Designing a nanobody against a Streptacidiphilus P-II protein

The site on this target, nitrogen regulatory protein P-II from Streptacidiphilus, poses a mixed chemical problem. Its largely helical surface sets valines, alanines and a proline beside charged side chains and a histidine, so a binder must cover nonpolar patches without stranding polar groups. All structures and binding effects here are predictions from computer-modelled interfaces, not measurements.

Target sequence: MKLITAVLPASGFERVHEALRTLGIPGVTVTTVFARGVGPAHDEVYRGTRRRVELQPAVRLDLVTPDADAPDIVHVIAVAGVRGSIWVTPVERVVRIRTREWGETAL

Starting nanobody (VHH): QVQLVESGGGLVQAGGSLRLSCAASESLSSIKYIGWFRQAPGPEREFVATIRWSSGRTYYRNSVKGRFTISRDNAKNTVYLQMNNMKPEDTAVYYCAAREEDYLDGEDIFDYWGQGTQVTVSS

In silico complex, binder last:
């Protein structure tokens, strides 16, 4: 099993979400975050002092998928999103609380 | 090093059809994904369609789904884009692109790019 995580600017999220729905991905967790490197840094003046603002609002998505599907899902997120970061983490075990299924059947 | 050459671009009237070809200089057996991007006047290239070379599984931009079909010819190391029911908004330079890896670090999601072919859809 793999955990696929992406951090995208808000402008790319809707395209990615629709692309994943079209693939039939059943579960996606979405979190609002601040991230460096998802948009241009800028300066602002605060109490008469110039400071660099590098954290930008972004959207994080997480999904768990079988190993065989992970490259295709990463591909879809990359081409739909255009900007952002994607990383893949191995998942040792997955359990569905309602059915108590394990592994790929828990998805 | 893979070189990609596009052909088949040109002028078409709205509702018409074109077929693009992308011929590779060598075998695509090491390529994971290959397909098409396009650029209208503006800052960024736009995903159109890709195919996973090994499986033949296809992926489309929603706005072209049902109108465009990507296909491959393994023996000719060639990828095709059949574009039907074309619209003025399909006007762009179309690029063939290929990626050798399942995962890629960096800003570019594709390793190899063709020179591009102009497609113009008149109303």
């Amino acid at each position: 099993m793999k955990l696929i995580t992406a951090v995208l600017p808000a402008s790319g999220f809707e395209r990615v979400h629709e692309a994943l729905r079209t693939l039939g991905i059943p579960g996606v967790t979405v979190t609002t975050v601040f991230a460096r490197g998802v948009g241009p840094a800028h300066d602002e003046v605060y109490r008469g002092t110039r400071r660099r603002v590098e954290l930008q609002p972004a959207v994080r998505l997480d999904l768990v998928t079988p190993d065989a599907d992970a490259p295709d899902i990463v591909h879809v997120i990359a081409v739909a999103g255009v900007r952002g970061s994607i990383w893949v983490t191995p998942v040792e075990r997955v359990v569905r609380i309602r059915t108590r299924e394990w592994g790929e059947t828990a998805l | 090093q893979v070189q990609l050459v596009e052909s088949g671009g040109g002028l078409v009237q709205a509702g018409g059809s074109l077929r693009l070809s992308c011929a590779a200089s060598e075998s695509l057996s090491s390529i994971k994904y290959i397909g098409w991007f396009r650029q209208a006047p503006g800052p960024e290239r736009e995903f159109v369609a890709t195919i996973r070379w090994s499986s033949g599984r296809t992926y489309y931009r929603n706005s072209v789904k049902g109108r465009f079909t990507i296909s491959r010819d393994n023996a000719k190391n060639t990828v095709y884009l059949q574009m039907n029911n074309m619209k003025p908004e399909d006007t762009a330079v179309y690029y063939c692109a290929a990626r050798e890896e399942d995962y890629l670090d960096g800003e570019d999601i594709f390793d190899y790019w063709g020179q591009g072919t102009q497609v113009t859809v008149s109303s």

Numbering runs sequentially along each chain and follows no antibody scheme. Every substitution is in the binder, and each mutant is compared with the baseline, the best design so far.

1. Q: How does R99Q, in CDR3, stack up against the baseline on predicted binding? A: Behind it. The binder's Arg99 hydrogen-bonds to target His75, while the mutant cannot be placed reliably. The shorter glutamine may reach the histidine less easily in this background. The starting design stays.

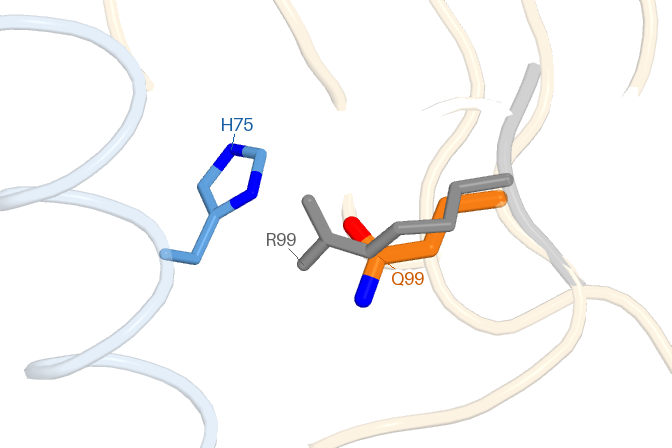
R99Q beside target His75, with the old side chain gray, the new one orange and target residues blue. The close-ups each come from a single predicted structure, whose polar contacts are dashed; the text follows the consensus of the predictions, so the two can differ.

2. Q: Would a mutant with Y33E in CDR1 and R99L and D102G in CDR3 be preferred for engaging the target? A: No, the baseline is predicted to bind far better. Its Tyr33 hydrogen-bonds to target Asp72 and the backbone of Pro71 and Asp72, and lies against His75. Its Arg99 bonds to that histidine, and its Asp102 rests on that proline. The mutant has no dependable binding geometry, perhaps because it disturbs several neighbouring contacts at once.

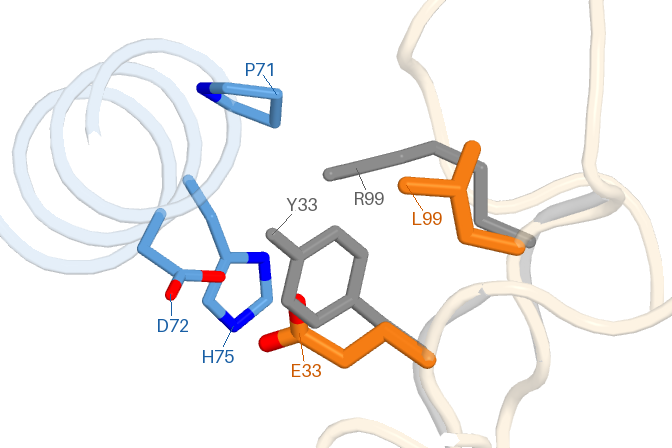
Y33E and R99L, overlaid on the baseline pose, with target Pro71, Asp72 and His75.

3. Q: Does Y33F, with L104P and I109P in CDR3, retain less affinity than the baseline? A: No, it is predicted to retain about the same, and is not adopted. Binder Phe33 gives up tyrosine's hydrogen bonds but stays against target His75, suggesting that the ring matters more than the hydroxyl. Binder Pro104 grazes target Val74 and Ala78, while Pro109 loses isoleucine's contact with that alanine. In the framework, Asn62 gains a hydrogen bond to target Glu18, and Glu44 loses its salt bridge to target Arg83.

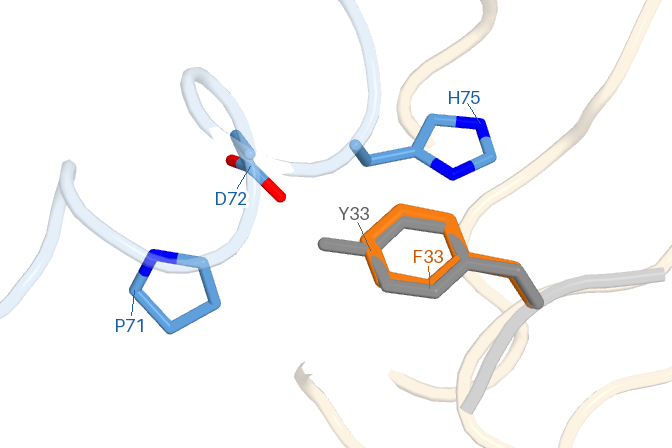
Y33F with target Pro71, Asp72 and His75.

4. Q: Gain, loss or no change from Y33F, R99Q and I109P? A: A predicted gain, making this the baseline. Binder Phe33 presses against target Asp72 and His75 without tyrosine's hydrogen bonds, Gln99 only brushes that histidine, and Pro109 has no stable contact. Binder Lys65 now meets target Thr22, while binder Glu44 and Tyr59 lose target Arg83 and His75, respectively. These contacts do not explain the gain, but R99Q, unfavourable alone, evidently can belong to a favourable combination.

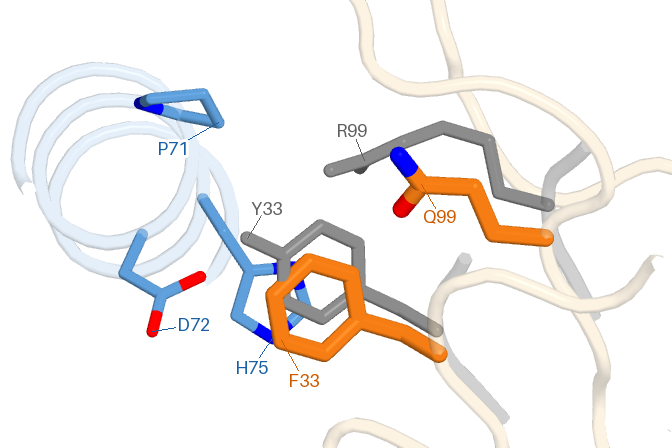
Y33F and R99Q with target Pro71, Asp72 and His75.

5. Q: Would dropping E107D, in CDR3, from the panel mean missing a better binder? A: No, it is predicted to bind about the same. Neither acid holds a contact with the target, so shortening the side chain plausibly matters little. Binder Gln99 gains a hydrogen bond to target His75, but the baseline stands.

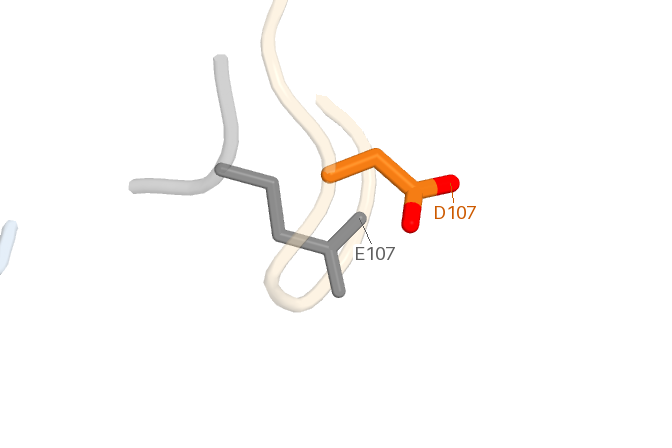
E107D, with no target residue near enough to draw.

6. Q: Is the interaction likely to be reinforced by F33Y with the CDR3 substitutions L104P and D105T? A: No, it is predicted to stay much as it is, and the baseline remains. Binder Tyr33 recovers its hydrogen bonds to target Pro71 and Asp72, while positions 104 and 105 make no lasting contact before or after. Binder Tyr59 and Tyr103 pick up target His75 and Ala70, respectively, and Lys65 leaves target Thr22. Again the hydroxyl brings no evident advantage, perhaps because its bonds merely replace bonds to water.

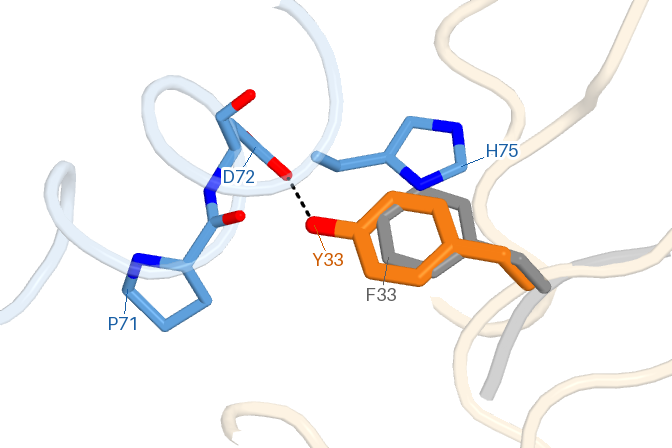
F33Y with target Pro71, Asp72 and His75.

7. Q: How does the mutant with F33Y, S55R in CDR2 and Q99E stack up against the baseline? A: Far behind it in predicted binding. In the baseline, Phe33 covers target Asp72 and His75, Gln99 skims the histidine, and Ser55 has no regular partner. The mutant yields no trustworthy pose. A negative charge at binder position 99 might be unwelcome near this acidic stretch of helix, but no substitution can be blamed individually.

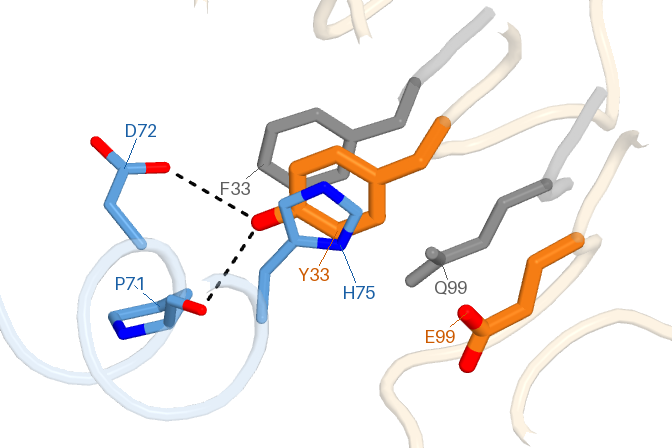
F33Y and Q99E with target Pro71, Asp72 and His75.

8. Q: Would the CDR3 mutant with D105Q, E107D and F110L be preferred over the baseline? A: Yes, it is predicted to bind better, and all three carry forward. Binder Leu110 gives up phenylalanine's packing against target His75, while Gln99 gains a hydrogen bond to that histidine. Binder Asp107 now just reaches target Val82, and position 105 remains unengaged. A smaller residue at 110 may let the glutamine settle, or removing a negative charge may help, but these effects are not separated.

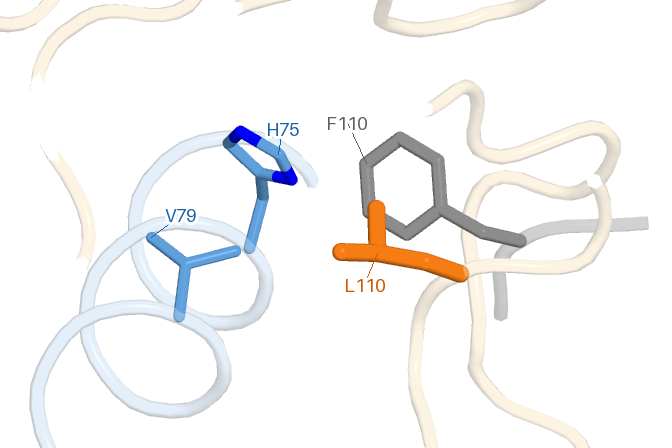
F110L with target His75 and Val79.

9. Q: Does S55T, with E100R and E101S in CDR3, retain less affinity than the baseline? A: No, computed affinity is about the same, and the baseline is kept. None of these positions engages the target consistently before or after, which may be why a sizeable charge change is tolerated. Binder Arg57 gains a salt bridge to target Asp69 without evident net benefit.

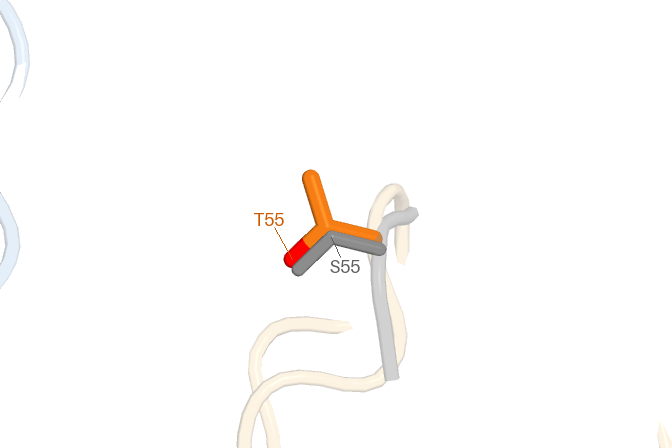
S55T, with no target residue near enough to draw.

10. Q: Gain, loss or no change from F33T, T50N in CDR2 and D107Y? A: A large predicted loss. Baseline Phe33 and Thr50 both sit against target His75, with the threonine also hydrogen-bonding to it, while Asp107 lightly touches target Val82. The mutant's placement is uncertain. Removing the ring and reshaping its neighbour may dismantle the histidine's seat, though the bulky new tyrosine could contribute.

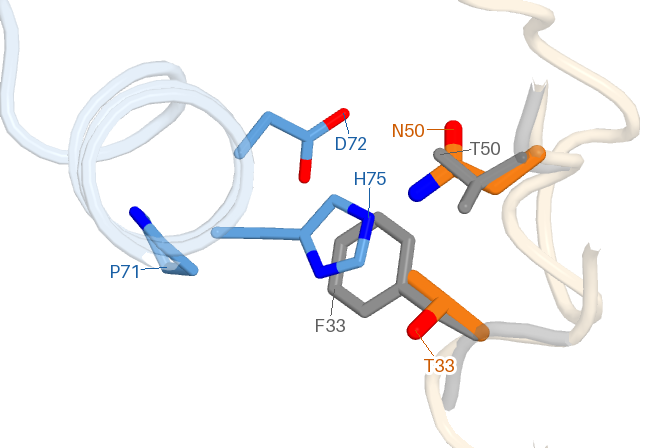
F33T and T50N, overlaid on the baseline pose, with target Pro71, Asp72 and His75.

11. Q: Would dropping the single substitution L104P from the panel mean missing a better binder? A: Yes, it is predicted to bind better and becomes the baseline. Binder Leu104 only grazes target Ala78, and proline makes no persistent contact, so contacts do not explain the gain. Proline restricts the backbone and may steady CDR3. Any such benefit seems to depend on context, since mutants 3 and 6 carry it without improvement.

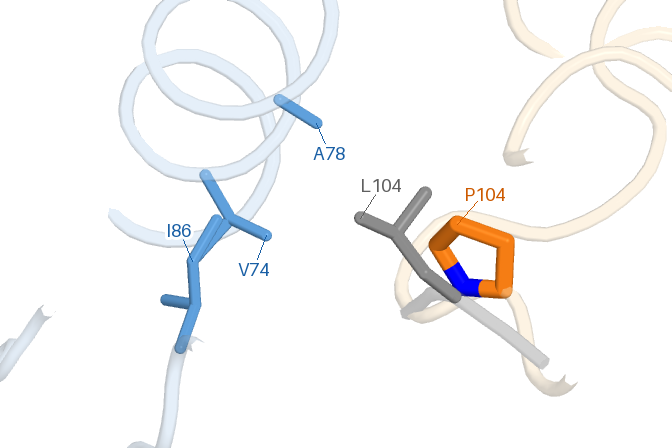
L104P with target Val74, Ala78 and Ile86.

12. Q: Is the interaction likely to be reinforced by R57Y, in CDR2? A: No, modelled binding is left about as it is, and arginine stays. Binder Arg57 forms a salt bridge with target Asp69, whereas tyrosine finds no stable partner. The bridge appears dispensable, as ion pairs often are when water competes for both charges.

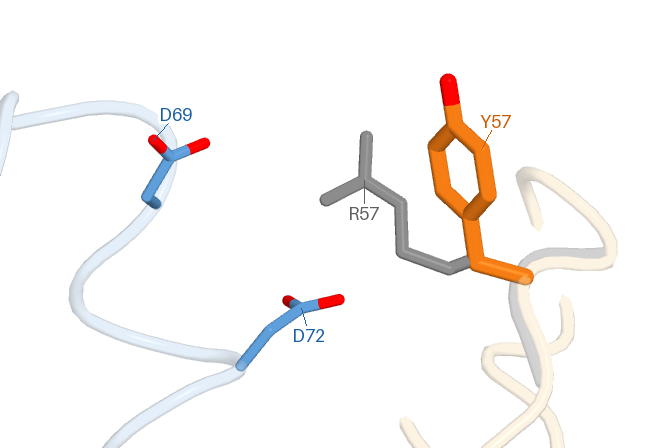
R57Y with target Asp69 and Asp72.

13. Q: How does F33Y, with T50H and Y59L in CDR2, stack up against the baseline? A: Far behind it, by prediction. Binder Tyr33 regains its hydrogen bonds, and His50 keeps threonine's bonding and packing with target His75. Binder Leu59 still meets target Leu23 and Val76 but loses tyrosine's packing and hydrogen bond with Asp72. Binder Arg52 also stops packing against that aspartate, and Asn62 loses its hydrogen bond to target Thr22. A looser hold on the aspartate, or crowding by the larger residue at 50, may be responsible.

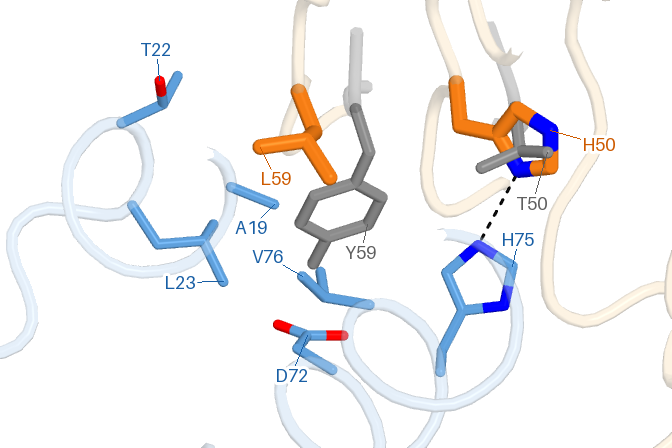
Y59L and T50H with target Leu23, Asp72, His75 and Val76.

14. Q: Would T50L and R52L in CDR2, with Y103F in CDR3, be preferred for engaging the target? A: No, the baseline is expected to bind far better. Its Thr50 hydrogen-bonds to target His75, its Arg52 forms a salt bridge with target Asp72, and its Tyr103 covers target Pro71, Val74 and Val88. No reliable arrangement emerges for the mutant. Phenylalanine preserves a ring, but leucine can supply neither polar interaction, making the CDR2 substitutions the likelier causes.

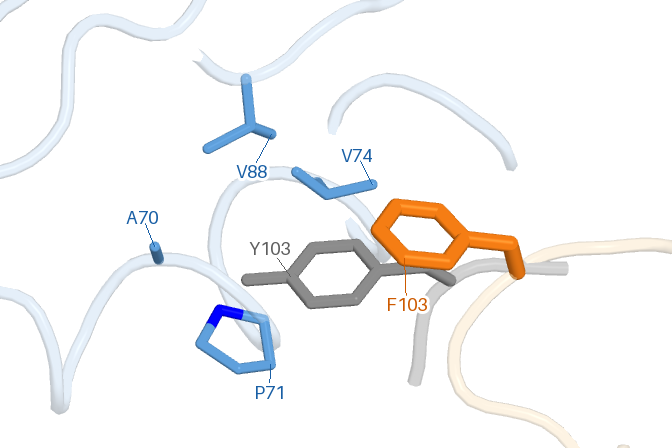
Y103F, overlaid on the baseline pose, with target Ala70, Pro71, Val74 and Val88.

15. Q: Does the R52M mutant retain less affinity than the baseline? A: Yes, it is predicted to retain less. Binder Met52 lies against target Asp72, His75 and Val76 but cannot form arginine's salt bridge. Binder Tyr59 shifts from target Leu23 and Asp72 to Ala19. New contacts, binder Phe33 with target Pro71 and a hydrogen bond from binder Ser55 to the aspartate, do not compensate. This isolated substitution suggests that charge pairing here outweighs broader nonpolar contact.

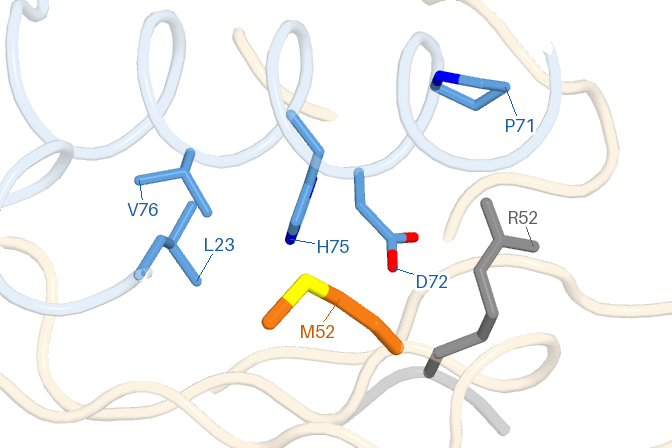
R52M with target Leu23, Pro71, Asp72, His75 and Val76.

16. Q: Gain, loss or no change from T50H, D102N and Y103S? A: A large predicted loss, so the baseline holds. Its Thr50 engages target His75, its Asp102 meets target Pro71, and its Tyr103 spans target Pro71, Val74 and Val88. The mutant cannot be positioned with confidence. Serine is probably too small to cover that nonpolar patch, and histidine may crowd position 50, but neither effect is isolated.

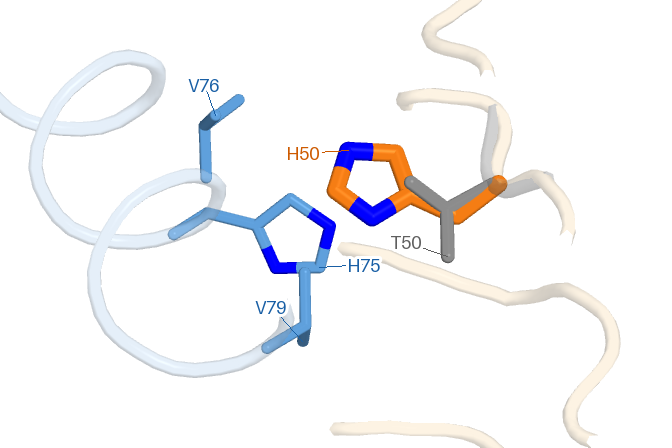
T50H, overlaid on the baseline pose, with target His75, Val76 and Val79.

The best design overall is mutant 11, carrying Y33F, R99Q, L104P, D105Q, E107D, I109P and F110L. It is predicted to bind far better than the starting nanobody, and its interface is modelled with confidence.

Final sequence: QVQLVESGGGLVQAGGSLRLSCAASESLSSIKFIGWFRQAPGPEREFVATIRWSSGRTYYRNSVKGRFTISRDNAKNTVYLQMNNMKPEDTAVYYCAAQEEDYPQGDDPLDYWGQGTQVTVSS

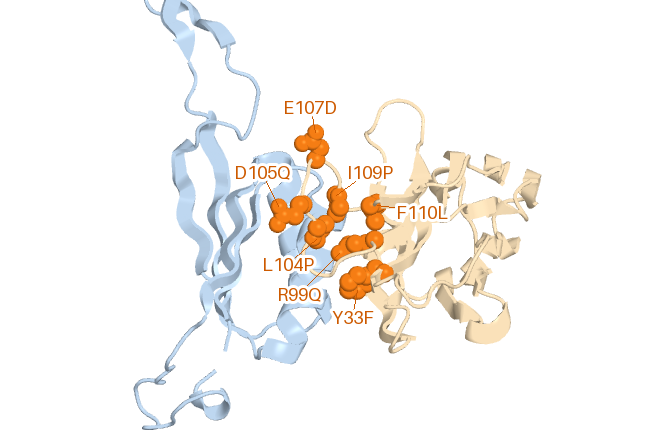
The final complex, with the target pale blue, the binder pale orange and side chains that differ from the start as orange spheres.

The predictions favor a binder built around target Asp72 and His75. On the binder, that means an aromatic ring at 33, with the hydroxyl optional, and a small hydrogen-bonding threonine at 50 against the histidine, which Gln99 also reaches in a suitable loop context. Binder Arg52 and Tyr59 supply a salt bridge and a hydrogen bond to the aspartate. Around this centre, binder Tyr103 covers target Pro71, Val74 and Val88, and framework Phe37 and Phe47 cover target Val79. Proline at binder position 104 is favored in the final CDR3, while positions 57, 100 and 101 tolerate the changes tried.

The predictions argue against removing the binder's charge at 52. They also disfavor replacing Thr50, placing an acid at 99, or losing the rings at 33, 59 and 103, although those warnings rest on combined substitutions.